# Reading an antibody interface on a putative zinc ribbon protein

An asparagine on one of the target's helices sits where the two chains of the starting antibody meet, and both make hydrogen bonds to it. The target is a putative zinc ribbon domain-containing protein from unclassified Bacteroidota, possibly just one domain of it, and the binder is an antibody Fv. Every structure and every effect on binding described here comes from computation, not experiment.

Target sequence: MEKQICQSCGITLTEENKGLNADKSQNEEYCHYCFNYGEFTEPKMTLDLQIKKLSEMAISNFNLSEDEALTMAKKTLPKLKRWQH

Starting design: VH: QVQLQETGGGLVQPGGSMKISCVTSGFKFDNSTMSWVRQSPGKGLEWVAEIETDEDGTTTYYAPSVKGRFTVSRDDSQNMVYLQMNNLRAEDTGIYYCAQGKLKFSAMDYWGQGTTVTVSS VL: DIVLTQTPLTLPVSPGQRATISCRASQSLSILKLIFLNWYQQKPGQPPKLLVHADTDLESGVPARFSGSGSGTDFTLTIHPVEPEDFATYYCQQNLFPPYTFGGGTKLEIK

Numbering is sequential along each chain. Binder residues are labelled VH or VL, and unlabelled residues belong to the target.

That asparagine is N61. At the outset, CDR-H3 lies against the helical residues E56, M57, S60 and N61. VL covers L54, M57, A58, N61 and F62, and extends to loop residues including G10, I11, T12, N17 and Y33. Each mutant is compared with the parent sequence, meaning the best design so far.

## 1. VH A107V and VL A54Y

Versus the parent sequence, VH A107V with VL A54Y is predicted to bind worse. VH A107 in CDR-H3 only grazes N61, while VL A54 in CDR-L2 rests against F62. The mutant cannot be placed reliably on the target. Both changes add bulk, so crowding is plausible, but we cannot tell which is responsible. The parent stays.

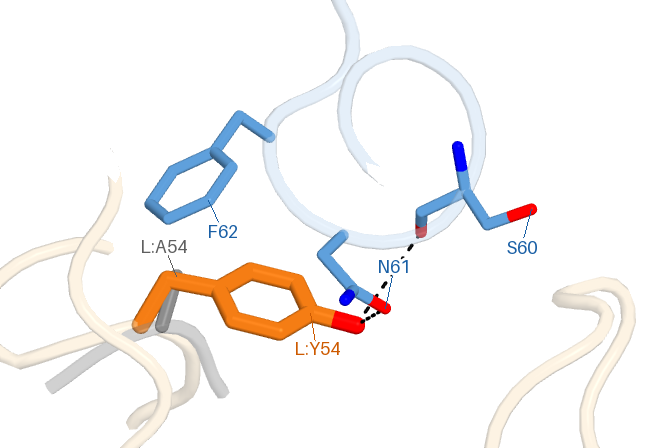
VL A54Y beside target S60, N61 and F62, with the old side chain gray, the new one orange and target residues blue. Throughout, dashed lines are the polar contacts of just the one model drawn; the text counts only contacts that most of the models share.

## 2. VL L34V and VL H53Q

Against the parent sequence, VL L34V with VL H53Q likely loses on binding. VL L34 in CDR-L1 contacts A58 and F62. VL H53, a framework residue, lies against N61 and hydrogen-bonds to its backbone. The mutant's binding mode is uncertain. Valine may be too short, or glutamine a poor substitute for the histidine ring. Neither change is kept.

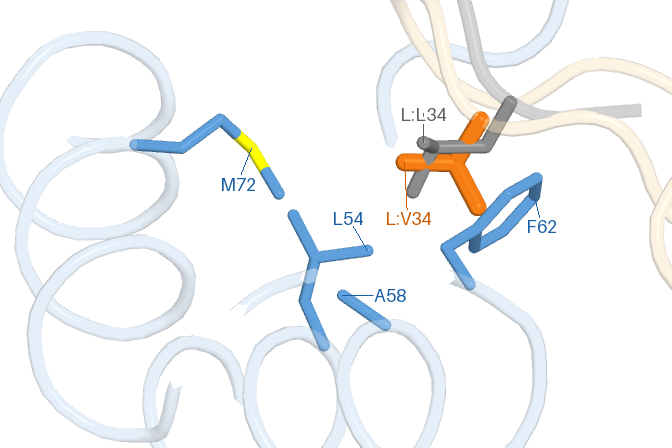
VL L34V with target L54, A58, F62 and M72.

## 3. VH S106A

The modelled interface for VH S106A is likely worse than that of the parent sequence. This CDR-H3 serine hydrogen-bonds to the backbone of S60. Alanine lacks the hydroxyl, which may explain the setback, although the model gives no dependable arrangement in which to check. Serine stays.

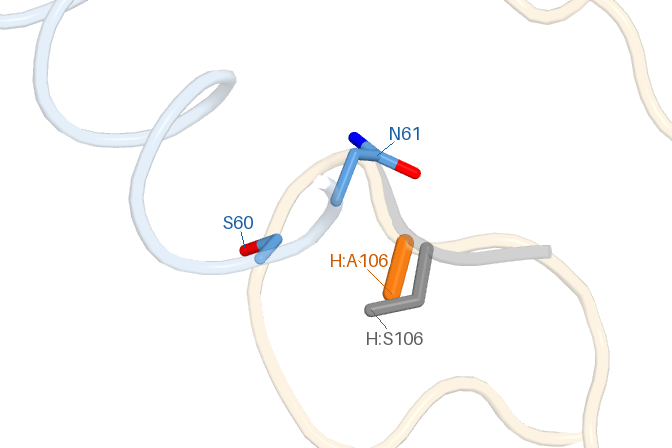
VH S106A with target S60 and N61.

## 4. VH L103F

Compared with the parent sequence, VH L103F is expected to bind worse. The leucine, also in CDR-H3, leans on S60. With phenylalanine the complex is poorly defined. A rigid ring may fit less easily against this part of the helix, and leucine is retained.

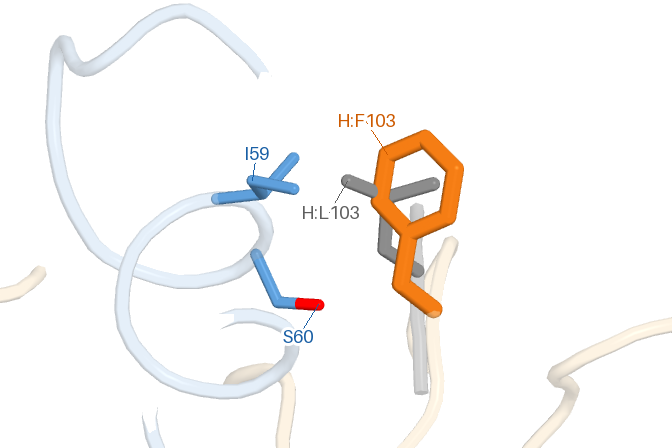
VH L103F with target I59 and S60.

## 5. VH K104E and VL L34S

Against the parent sequence, VH K104E with VL L34S likely loses on binding by a wide margin. VH K104 in CDR-H3 makes a backbone hydrogen bond to S60, and VL L34 touches A58 and F62. No trustworthy complex emerges. Glutamate could be repelled by nearby E56, and serine gives up hydrophobic surface, so either might contribute. Both are discarded.

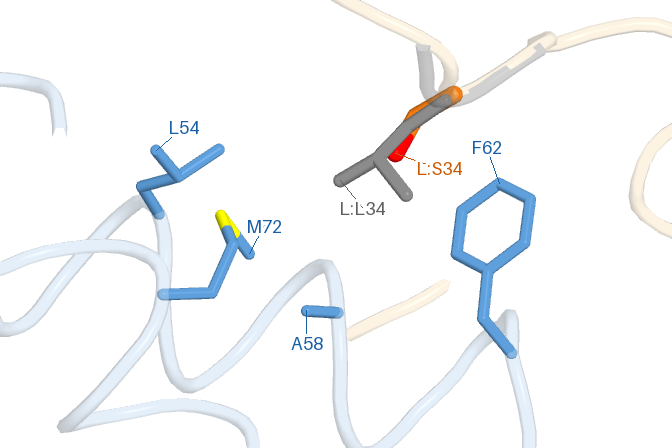
VL L34S, laid onto the earlier design's pose, with target L54, A58, F62 and M72.

## 6. VL L96G

The computed interface for VL L96G is likely far worse than that of the parent sequence. VL L96 in CDR-L3 sits against I11, and without it the model cannot settle on a placement. Glycine removes the side chain and frees the backbone, so it may cost both a hydrophobic contact and the loop's shape. Leucine stays.

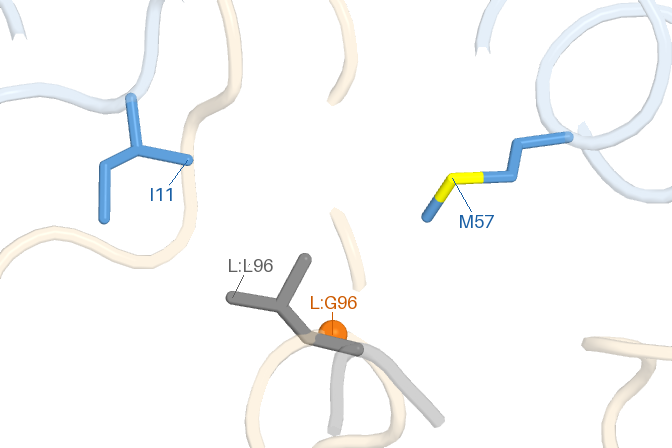
VL L96G with target I11 and M57.

## 7. VL I31L and VL F97M

Versus the parent sequence, VL I31L with VL F97M is predicted to bind better. VL I31 in CDR-L1 contacts G10, I11 and L54; leucine keeps these and also reaches M57. In CDR-L3, methionine touches I11 and Y33 just as phenylalanine does. Elsewhere, VH F105 gains contact with K53, and VL Q27 gains a hydrogen bond to N17.

Leucine branches farther from the backbone than isoleucine, which may suit the space between the target's loop and helix. This mutant alone cannot divide the credit, and both changes enter the parent sequence.

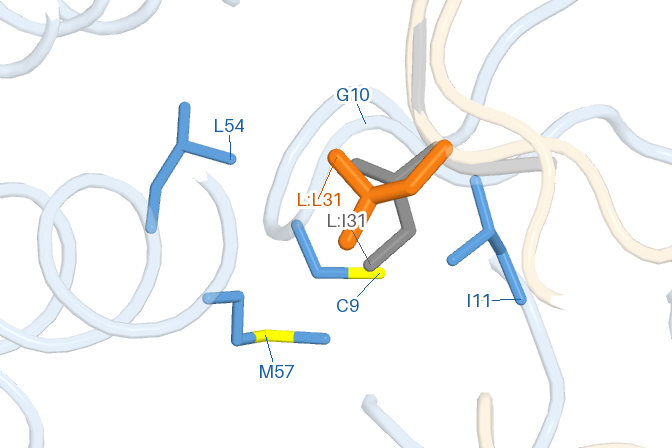
VL I31L with target C9, G10, I11, L54 and M57.

## 8. VH K104R

Against the parent sequence, VH K104R likely wins on binding. Arginine preserves lysine's backbone hydrogen bond to S60 and adds a salt bridge with E56, though it also comes near the positively charged K52. An unfavorable approach of VH D54 to E56 disappears, as does the hydrogen bond from VH S106 to S60.

The long reach and broad guanidinium group of arginine probably make it a better partner for E56. Notice that the serine's hydrogen bond is dispensable in this setting. VH R104 is carried forward.

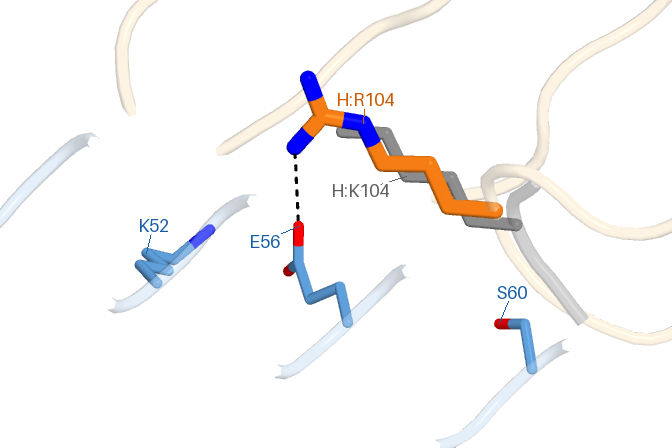
VH K104R with target K52, E56 and S60.

## 9. VH F105Y

The modelled interface for VH F105Y is likely worse than that of the parent sequence. This CDR-H3 phenylalanine lies across K53, E56 and M57, with a backbone hydrogen bond to N61. Tyrosine loses K53, keeps the rest and adds a backbone bond to S60. VH R104 loses its own bond to S60, while VH S106 regains one and VH L103 touches I59.

The extra hydroxyl seems to shift the loop, and the new contacts evidently do not compensate. Phenylalanine stays.

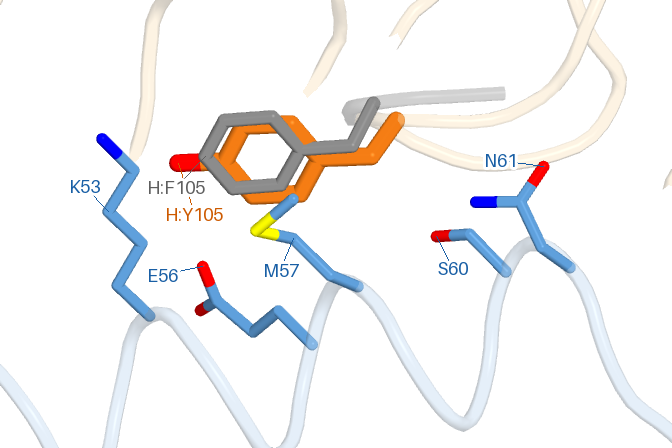
VH F105Y with target K53, E56, M57, S60 and N61.

## 10. VL L31I

Relative to the parent sequence, the reversal VL L31I is expected to bind far worse. Isoleucine touches the same residues as leucine here: G10, I11, L54 and M57. The losses fall on other side chains, as VL L32 no longer nestles against G10 and VL M97 leaves I11.

Branching next to the backbone may disturb how these neighbors fit. With this change tested alone, we can say that the predictions favor leucine in the present background, and it stays.

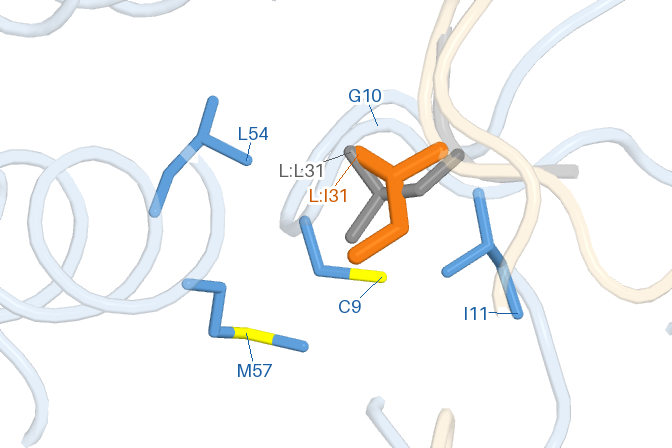
VL L31I with target C9, G10, I11, L54 and M57.

## 11. VH F105I

Against the parent sequence, VH F105I likely loses heavily on binding. Phenylalanine spans K53, E56 and M57, whereas isoleucine leaves the complex without a credible geometry. A shorter, branched side chain probably cannot cover the helix as a flat ring does, hydrophobic though it is. The change is dropped.

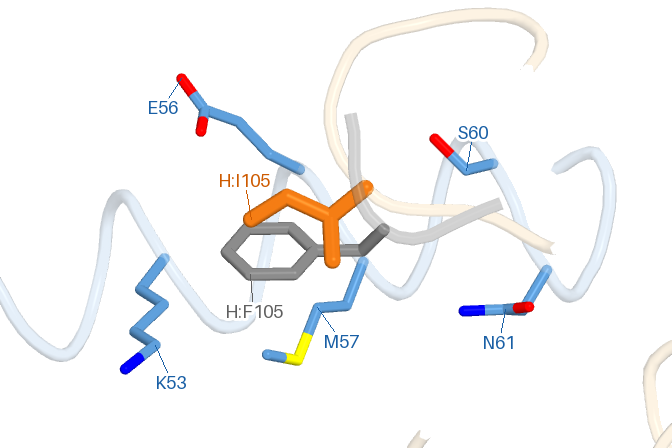
VH F105I with target K53, E56, M57, S60 and N61.

## 12. VL D55V

The computed interface for VL D55V is likely better than that of the parent sequence. Neither aspartate nor valine at this CDR-L2 position has a persistent contact with the target, so the contacts do not explain the gain. An indirect effect of removing the charge or altering the loop is possible. VL V55 joins the parent sequence.

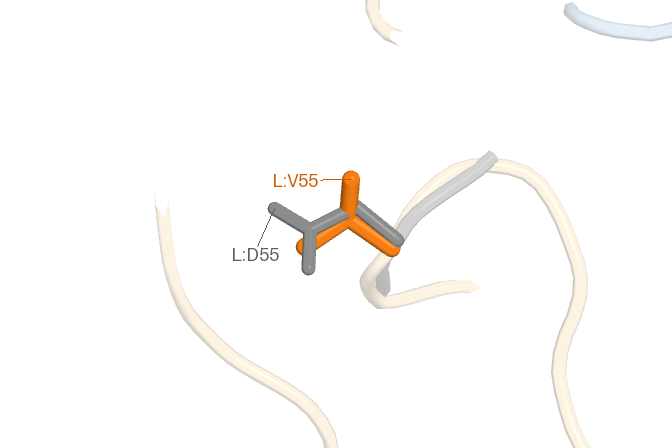
VL D55V, with no target residue close enough to be drawn.

## 13. VH F105L and VL L34W

Versus the parent sequence, VH F105L with VL L34W is predicted to bind far worse. At VH 105, leucine retains M57 and the backbone bond to N61 but loses K53 and E56. VL L34 by now touches A58, F62 and M72, and tryptophan adds L54.

Around them, VH L103 trades its packing against S60 for a backbone bond, VH R104 loses its bond to S60, and VL H53 loses its packing with N61. VH D56 forms a salt bridge with K52, but VH D54 approaches the like-charged E56. This suggests a displaced CDR-H3, for which either change could be responsible. Neither is kept.

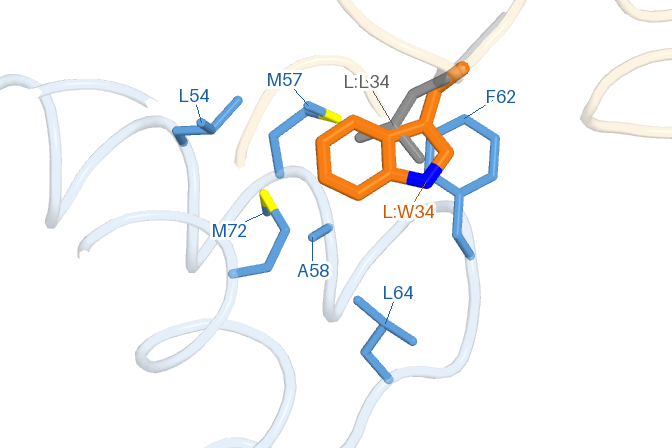
VL L34W with target L54, M57, A58, F62, L64 and M72.

## 14. VL Q27M

Against the parent sequence, VL Q27M likely loses on binding. The CDR-L1 glutamine lies against N17 and Y33 and hydrogen-bonds to both. Methionine keeps the packing but loses the bonds. Since the side chains are similar in size, the amide is probably what this polar patch rewards. Glutamine stays.

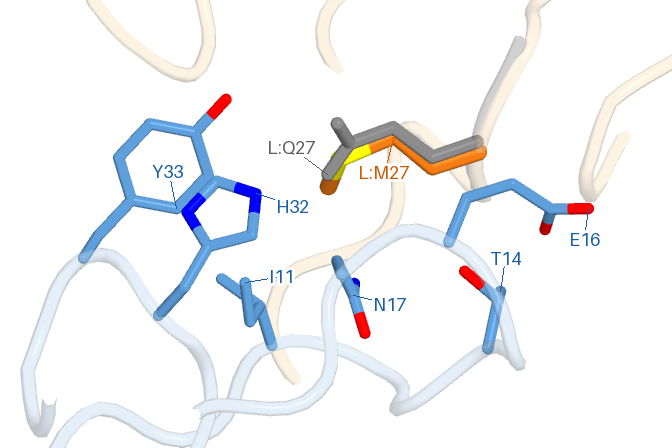
VL Q27M with target I11, T14, E16, N17, H32 and Y33.

## 15. VH F105M

The modelled interface for VH F105M is likely far worse than that of the parent sequence. Methionine touches S60 and N61, giving up K53, E56, M57 and the backbone bond to N61. VH L103 and VH R104 lose their respective packing and bond with S60, and VL L31 loses M57.

VH D54 and VH D56 gain salt bridges with K52, although VH D54 also nears E56. A flexible chain apparently cannot hold the loop as the ring does, and the new salt bridges do not rescue it. The parent stands.

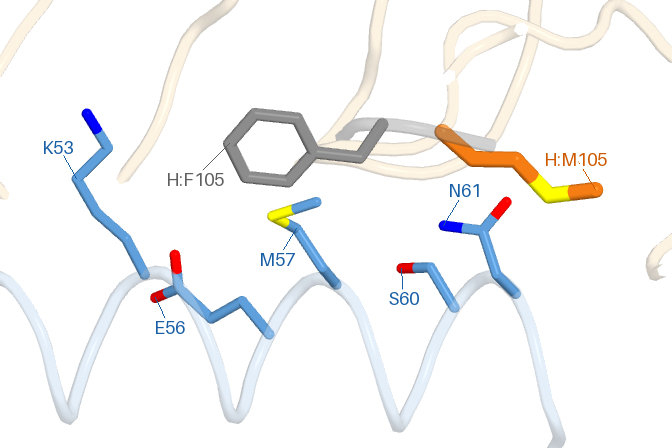
VH F105M with target K53, E56, M57, S60 and N61.

## 16. VL L32N and VL F36W

Compared with the parent sequence, VL L32N with VL F36W is expected to bind far worse. Both positions are in CDR-L1. VL L32 contacts G10 and T76 and makes a backbone-to-backbone hydrogen bond with G10, while VL F36 covers M57, N61 and F62. The mutant's position on the target is unresolved. Asparagine may be too polar or tryptophan too large, and both are dropped.

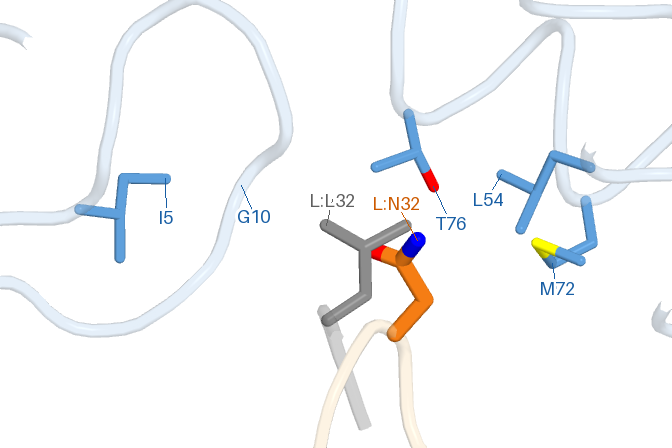
VL L32N with target I5, G10, L54, M72 and T76.

## 17. VL L96R

Against the parent sequence, VL L96R likely loses badly on binding. Leucine's contact with I11 gives way to a complex that cannot be modelled with confidence. Glycine and arginine differ greatly in size, yet both fare poorly, suggesting that I11 needs a moderately sized hydrophobic partner. Leucine is retained.

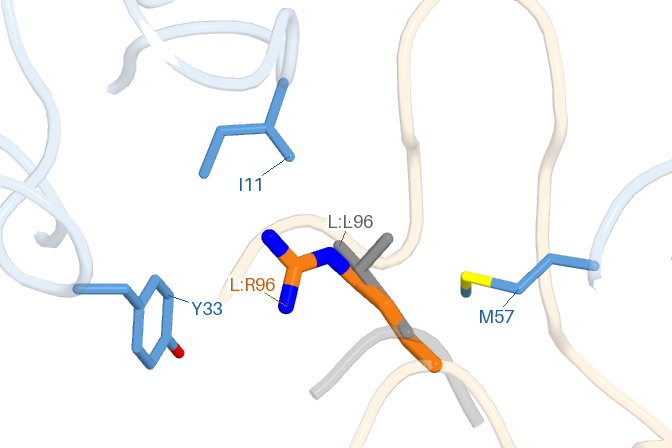
VL L96R with target I11, Y33 and M57.

## 18. VH F105L and VL L34F

The computed interface for VH F105L with VL L34F is likely far worse than that of the parent sequence. At VH 105, leucine merely touches N61, losing the backbone bond along with K53, E56 and M57. At VL 34, phenylalanine keeps F62 and M72 but exchanges A58 for M57.

VH L103 and VH R104 again lose their packing and bond with S60, and VL L31 loses L54. VH D56 pairs with K52, while VH D54 and VH E55 approach the like-charged E56. The pattern resembles VH F105M, hinting at the missing ring, but VL L34F may contribute too. Neither change is kept.

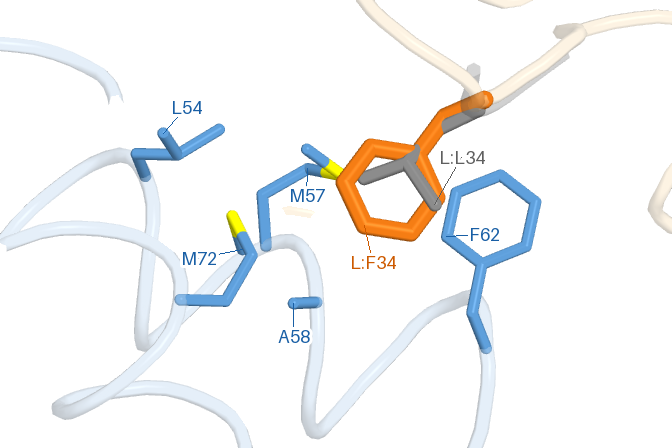
VL L34F with target L54, M57, A58, F62 and M72.

## The resulting design

The best design overall is mutant 12, which carries VH K104R, VL I31L, VL D55V and VL F97M. It is predicted to bind far better than the starting design, and its interface is modelled with confidence.

Final design: VH: QVQLQETGGGLVQPGGSMKISCVTSGFKFDNSTMSWVRQSPGKGLEWVAEIETDEDGTTTYYAPSVKGRFTVSRDDSQNMVYLQMNNLRAEDTGIYYCAQGKLRFSAMDYWGQGTTVTVSS VL: DIVLTQTPLTLPVSPGQRATISCRASQSLSLLKLIFLNWYQQKPGQPPKLLVHAVTDLESGVPARFSGSGSGTDFTLTIHPVEPEDFATYYCQQNLMPPYTFGGGTKLEIK

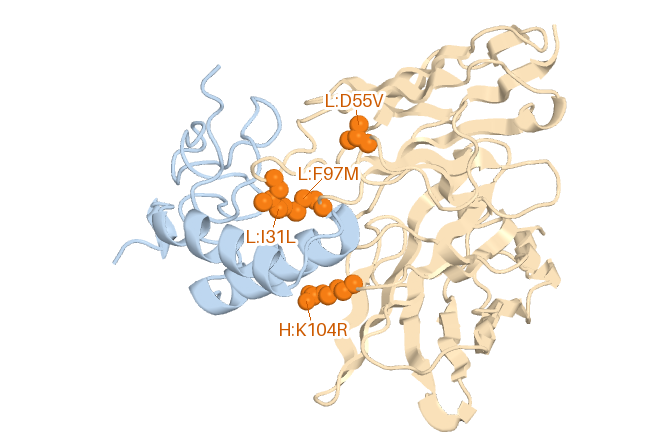
The whole final complex, with the target pale blue, the binder pale orange and side chains that differ from the start as orange spheres.

## What this target wants from a binder

Along the helix, the predictions favor leucine at VH 103 against S60, arginine at VH 104 to pair with E56, and phenylalanine at VH 105 across K53, E56 and M57. Tyrosine, isoleucine and methionine each fall short of that phenylalanine. N61 takes hydrogen bonds from the VH F105 backbone, VL H53 and VL N95.

On the loop side, they favor leucine at VL 31 and VL 96 around I11, and a glutamine amide at VL 27 for N17 and Y33. VL S30 and VL L32 bond backbone to backbone with T12 and G10. VL L34, F36 and A54 surround F62; every replacement there fares worse, though always alongside another change. VL V55 is favored for reasons the contacts leave open.

The predictions argue against losing the ring at VH 105, adding one at VH 103, removing the hydroxyl at VH 106, using isoleucine at VL 31, or putting glycine or arginine at VL 96. They favor closely fitting hydrophobic side chains, with polar groups placed where the target offers a partner.